# Shaping a minibinder against a gamma-glutamylcyclotransferase AIG2-like domain

The binder covers a surface of helices, loops and short stretches of strand, where tyrosines lie among other hydrophobic and polar side chains. This surface belongs to a gamma-glutamylcyclotransferase AIG2-like domain-containing protein from Bacillota. All structures and outcomes here are model predictions, and none has been checked by experiment.

Target sequence: MKKYYIAYGSNLNLEQMKMRCPDSKLIGTGMLNNYQLLFRSNNRHNAVATVEPCLGEKVPVGIFEISERDEKYLDIYEGFPNLYTKKHMTIHSQNIKDEAMVYVMNDGFDYGIPSQYYLNIIRQGYKDCHLDMKYLDNAVKEISEIVEEMEIKEKYPLGYKDIRP

Starting binder sequence: MRSFEEFYDLVFEYAQEADEETDDPEEFREKLIDLVRAYRSEDPEMAELVLREIDFVLSEDYSSIEEAIEILEGMGPI

Predicted starting complex, target first:
């Protein structure tokens, strides 16, 4: 039975995706509307990609046809169900009006900065899938700002202000 | 239990063991692969997935074990 999978991170890299999922085929691209691309970690690993609801934002994605064994392999790579869980979303890419599976990180992980090697895999995936790199660049900039703000709040919990008006 | 943490902890544990045995990057890679192959008796599916991942990420050129470990540290799910 054919299954559809939405990738927004390193599995956009076609060489990596073929290695992880031997039966996979990229069948289209699109946008995940009202979501934003973010990066989080469980404090044991570099931060990795997730998507979270965010009205008005969107995330470029690749849409893959996968087999049942491909999904079994993905579940292992993605740490399902403890690290990532599955959501099903309706896609409109070419003549596909069906459900596709997407992995979304579980609650409880802190924001973090992804490694350059991991980001380079995603960057190549954006090139492979002909996605607009500005979305990735903006997400990286935003996560850097978020992490910096968190560090300021931890150091100065009552706010960082000049006392003299 | 199979998890993101178990998969990557296995790679890093074996990379540390391989690093202790040699200073030669080619010997490091071979020892790392041998350690993961030996894990086949515990979980052949996990071992195969880890071997594929190592082959993919270490296909990049590297000149030292430190560089190889940095590449391995950059592995990620999703």
């Amino acid at each position: 039975m054919k299954k559809y999978y939405i990738a927004y991170g390193s599995n956009l890299n076609l060489e990596q995706m073929k290695m992880r999922c031997p039966d996979s085929k990229l069948i289209g691209t699109g946008m995940l509307n009202n979501y934003q691309l973010l990066f989080r970690s469980n404090n044991r690993h570099n931060a990795v990609a997730t998507v979270e609801p965010c009205l008005g934002e969107k995330v470029p994605v690749g849409i893959f046809e996968i087999s049942e064994r491909d999904e079994k392999y993905l579940d292992i790579y993605e740490g399902f169900p403890n690290l990532y869980t599955k959501k099903h979303m309706t896609i409109h890419s070419q003549n596909i009006k069906d459900e596709a599976m997407v992995y979304v990180m579980n609650d409880g992980f802190d924001y973090g900065i992804p490694s350059q090697y991991y980001l380079n895999i995603i960057r190549q995936g954006y090139k492979d899938c002909h996605l607009d790199m500005k979305y990735l660049d903006n997400a990286v900039k935003e996560i850097s700002e978020i992490v910096e703000e968190m560090e300021i709040k931890e150091k100065y919990p009552l706010g960082y202000k000049d006392i003299r008006p | 239990m199979r998890s993101f943490e178990e998969f990557y902890d296995l790679v890093f544990e074996y990379a540390q063991e391989a690093d202790e045995e040699t200073d030669d990057p080619e010997e490091f890679r071979e020892k790392l692969i041998d350690l993961v192959r030996a894990y086949r008796s515990e979980d052949p599916e996990m071992a195969e997935l880890v071997l594929r991942e190592i082959d993919f990420v270490l296909s990049e050129d590297y000149s030292s074990i430190e560089e190889a470990i940095e590449i391995l540290e950059g592995m990620g799910p999703i």

The 78-residue binder lays its third helix across target M19, R20, I76 and Y77, while its C-terminal tail reaches target S10, E78 and Y84. Every mutation is in the binder, and each candidate is built on the running best and compared with it.

## The C-terminal tail and nearby helices

The first candidate carries I78A, and predicted affinity increases greatly. The terminal isoleucine rests against target Y8, E78, Y84 and Y103. Alanine keeps Y8 and Y84, reaches A49, and shifts its backbone pairing from target S10 to G9, while binder G76 gains a backbone hydrogen bond to S10. A smaller side chain probably lets the tail seat more comfortably. This becomes the running best.

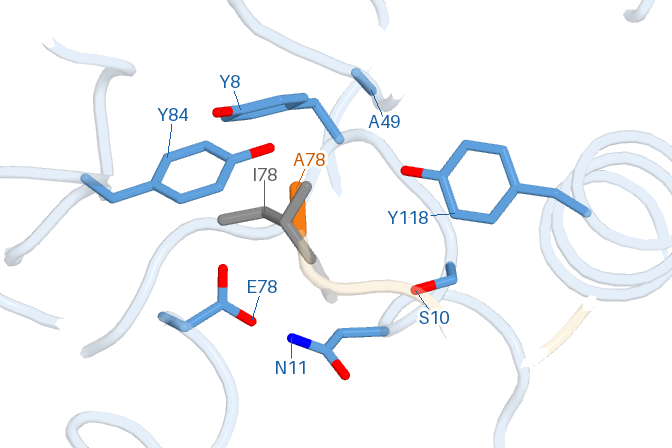
I78A near target Y8, A49, E78 and Y84, with the old side chain in gray, the new one in orange and target residues in blue. Each close-up shows one of several predicted models, with close polar atoms joined by dashes; the text follows the consensus of the predictions, so the two can differ.

With E53Q+G76K, the modelled interaction gets weaker. Glutamine reduces the salt bridge with target R20 to a neutral hydrogen bond and leaves target Y77. Lysine adds contact with target V48 and Y118, but binder positions 76 and 77 both lose their backbone bonds to target S10. Either change could be responsible, and neither is kept.

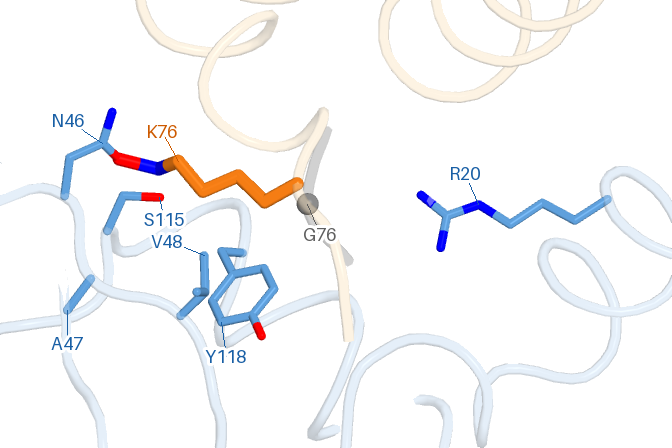
G76K beside target R20, V48 and Y118.

R52T+E60M+P77V is computed to be strongly unfavorable. Threonine still touches target M19, and methionine finds target I121. Valine, however, gives up proline's contacts with target V48, E78 and Y84 and its backbone bond to S10. The disturbed tail is a plausible cause, though the three mutations are not separated.

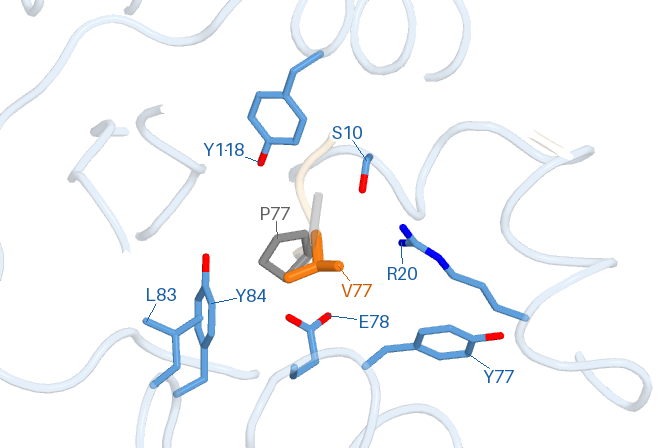
P77V with target S10, Y77, E78 and Y84.

For E73Q+G76F, computed binding goes down sharply. Glutamine preserves the hydrogen bond to target N46 but no longer touches S115. Phenylalanine makes no lasting contact, whereas glycine's backbone bonds to target S10 and R20. The tail may need a conformation that glycine, having no side chain, adopts most easily.

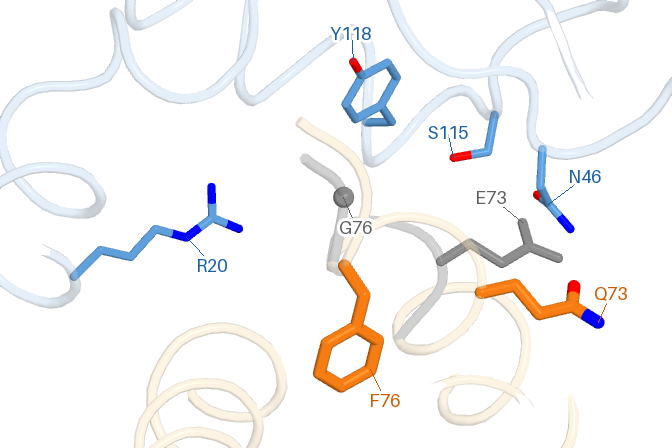
E73Q and G76F near target R20, N46, S115 and Y118.

P77R on its own makes the design much less likely to bind, by the model. Arginine keeps the backbone bond to target S10 and touches L83, but loses V48, E78, Y84 and the bond to Y118. Binder G76 also releases target S10, and binder A78 leaves target A49. Proline's rigid ring appears both to fill its site and to position its neighbors.

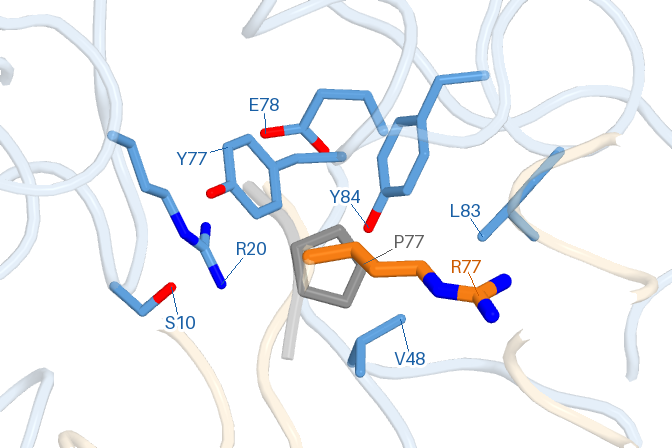
P77R among target S10, V48, E78, L83 and Y84.

Predicted affinity decreases with E53N+A78M. Asparagine touches target M19 and hydrogen-bonds to R20 and Y77, but cannot form the salt bridge. Methionine reaches target Y103 and leaves A49 and G9, much like the original isoleucine. Lost charge and renewed bulk may both contribute, so the I78A design remains the running best.

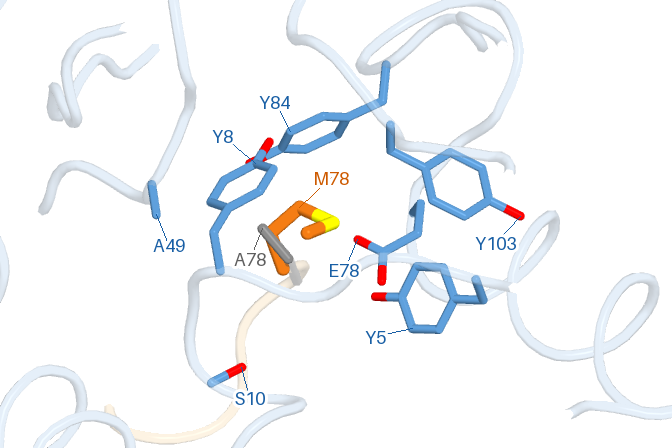
A78M with target Y8, A49, Y84 and Y103.

## The N-terminal segment and third helix

The next candidate, R2E+E5D, is computed to be favorable. Position 2 goes from grazing target I76 to having no stable partner. The shorter aspartate at position 5 keeps the hydrogen bond to target N42, adds one to H45 and leaves L83. Next to it, binder F4 gains contact with target N82 and F109 and pairs its backbone with L83. This rearrangement may explain the gain, although neither mutation is tested alone. Both enter the running best.

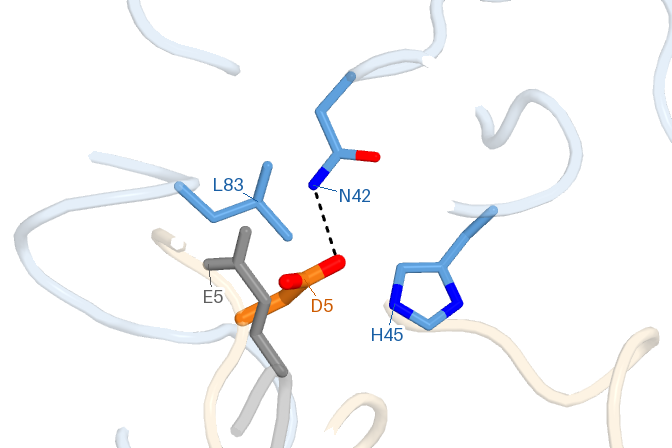
E5D near target N42, H45 and L83.

When F7W is introduced, computed binding goes down. Phenylalanine in the first helix touches target I76 and Y77, but tryptophan retains only Y77. Binder F4 and Y8 also lose hydrogen bonds to the backbone of target L83 and Y77, respectively, suggesting that the larger ring displaces this segment.

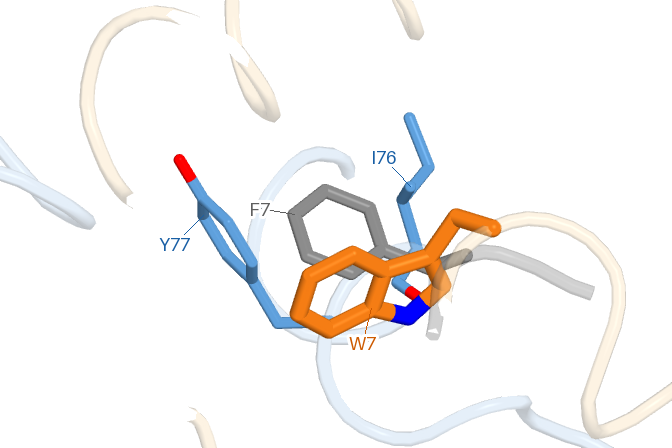
F7W beside target I76 and Y77.

E45S+V57S weakens the modelled interaction. In the running best, these third-helix positions lie against target Y73 and I76 (position 45) and Y117 (position 57). Neither serine holds a contact, probably because it is too short and polar to cover these surfaces. Binder F4 also trades its recently gained partners for target H45.

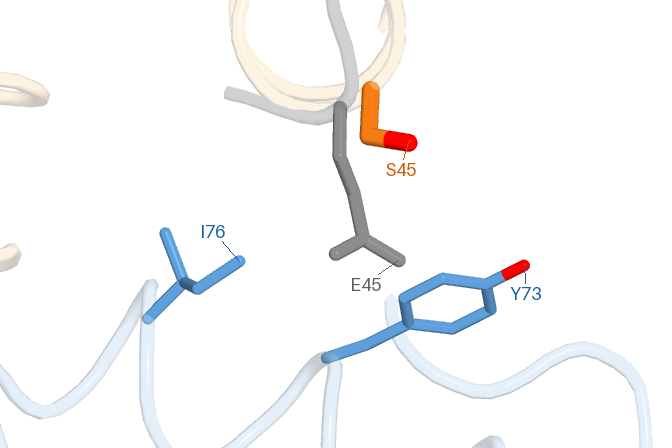
E45S near target Y73 and I76.

## Contacts along the helices and tail

With Y8R+G74A+A78I, predicted affinity decreases steeply. Arginine loses the hydrogen bond from binder Y8 to the backbone of target Y77, while alanine at 74 settles against target Y117. The restored isoleucine makes more contacts than alanine, yet loses the backbone pairing with target G9. Given the first candidate's result, this reversion probably accounts for part of the decline.

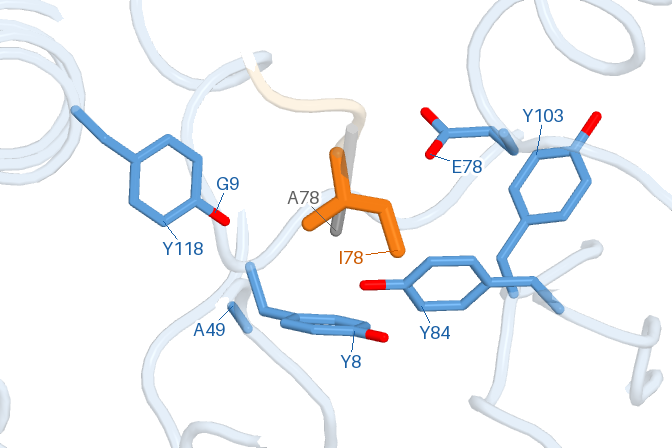
A78I among target Y8, G9, A49, Y84 and Y103.

The E45D+E53I candidate is less likely to bind, by the model. Aspartate stays on target Y73 but exchanges I76 for K72. Isoleucine lies against target M19 and Y77 at the price of the R20 salt bridge. Hydrophobic contact may be a poor substitute for that charge pair, though binder F4 loses contacts here too.

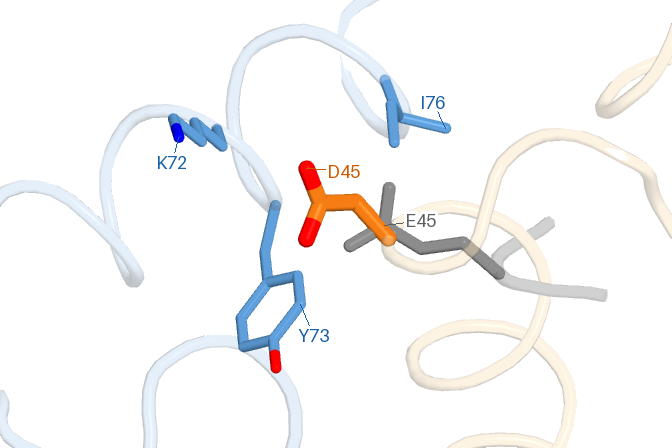
E45D with target K72, Y73 and I76.

D9K+F12S+F56T makes the modelled interaction much weaker. Lysine reverses the charge that pairs with target R44 and drops a hydrogen bond to H45, which serine at 12 also leaves. Threonine only brushes target M19, where phenylalanine spans E15, Q16 and M19. With losses on two helices, no single mutation can be blamed.

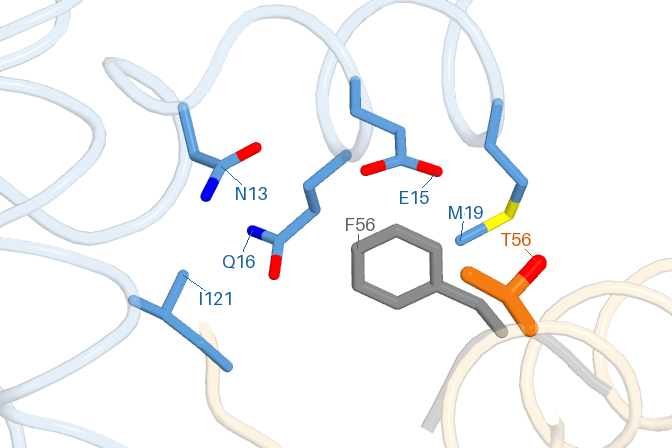
F56T near target E15, Q16 and M19.

Computed binding goes down substantially for F56H+G76H. The smaller, more polar ring at 56 keeps target E15 and M19 but loses Q16. Histidine at 76 touches target V48 and Y118 and gives up the backbone bond to R20, while binder P77 releases target S10. Again, a side chain at 76 accompanies a less complete set of backbone bonds at positions 76 and 77.

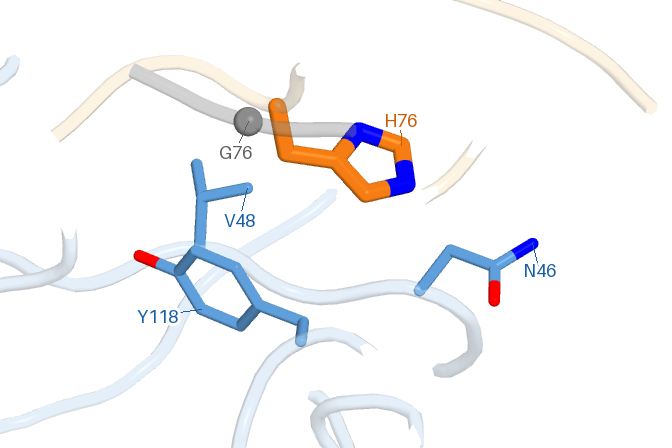
G76H beside target N46, V48 and Y118.

Y8H+A78F is computed to be highly unfavorable. The model cannot place this binder reliably, so its contacts offer no explanation. Phenylalanine may be too large for alanine's site between target Y8, A49 and Y84, and histidine may not reproduce binder Y8's bond to target Y77.

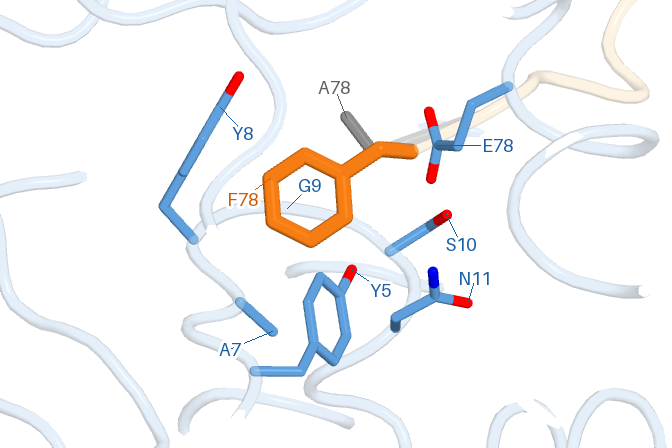
A78F with target Y8, G9, S10 and E78.

For F7P+D9E+A78T, predicted affinity increases. Proline keeps phenylalanine's contacts with target I76 and Y77, while glutamate loses aspartate's links to target R44 and H45. Threonine extends the terminal backbone pairing from target G9 and S10 to N11, and hydrogen-bonds to Y118 and the backbone of A49. Elsewhere, binder D5 engages target N82 as binder F4 withdraws, and binder Y8 settles against target Y77. Threonine's compact, polar side chain is an appealing explanation, but its contribution is not isolated. All three mutations are kept.

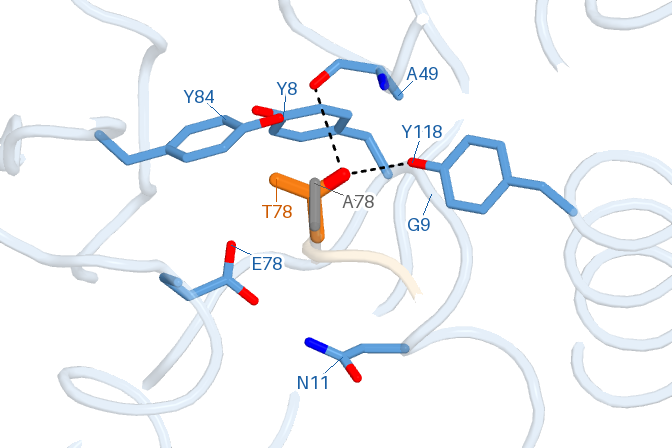
A78T among target G9, N11, A49, Y84 and Y118.

## The assembled interface

The best design overall carries R2E+E5D+F7P+D9E+I78T relative to the start. It has a confidently modelled interface and is predicted to bind far more strongly than the starting binder.

Its sequence: MESFDEPYELVFEYAQEADEETDDPEEFREKLIDLVRAYRSEDPEMAELVLREIDFVLSEDYSSIEEAIEILEGMGPT

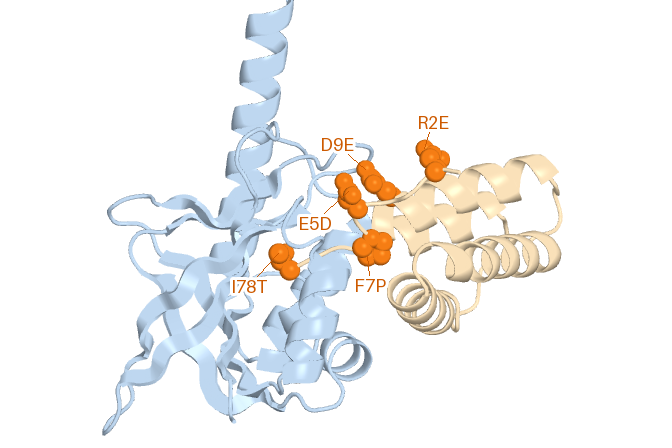
The whole final complex, with the target in pale blue, the binder in pale orange and side chains that differ from the start as orange spheres.

## What the target asks of a binder

Above all, the predictions favor a compact tail whose backbone bonds to target G9, S10, N11 and R20. This means glycine at binder position 76, proline at 77, and alanine or threonine at 78. They disfavor bulk at 76 or 78 and any tested replacement of P77, even when new contacts appear.

On the binder's third helix, they favor glutamate at 53 opposite target R20, phenylalanine at 56 over target M19, and enough side chain at 45 and 57 to reach the target's tyrosines. These preferences are less certain because they come from combined mutations. Binder M46 and L49, never varied, supply hydrophobic cover for target I76.

Near the binder's N-terminus, the favored combination has glutamate at 2, aspartate at 5, and tyrosine at 8 to bond with target Y77. Position 7 accommodates phenylalanine or proline against target I76 and Y77, whereas tryptophan is predicted to weaken binding.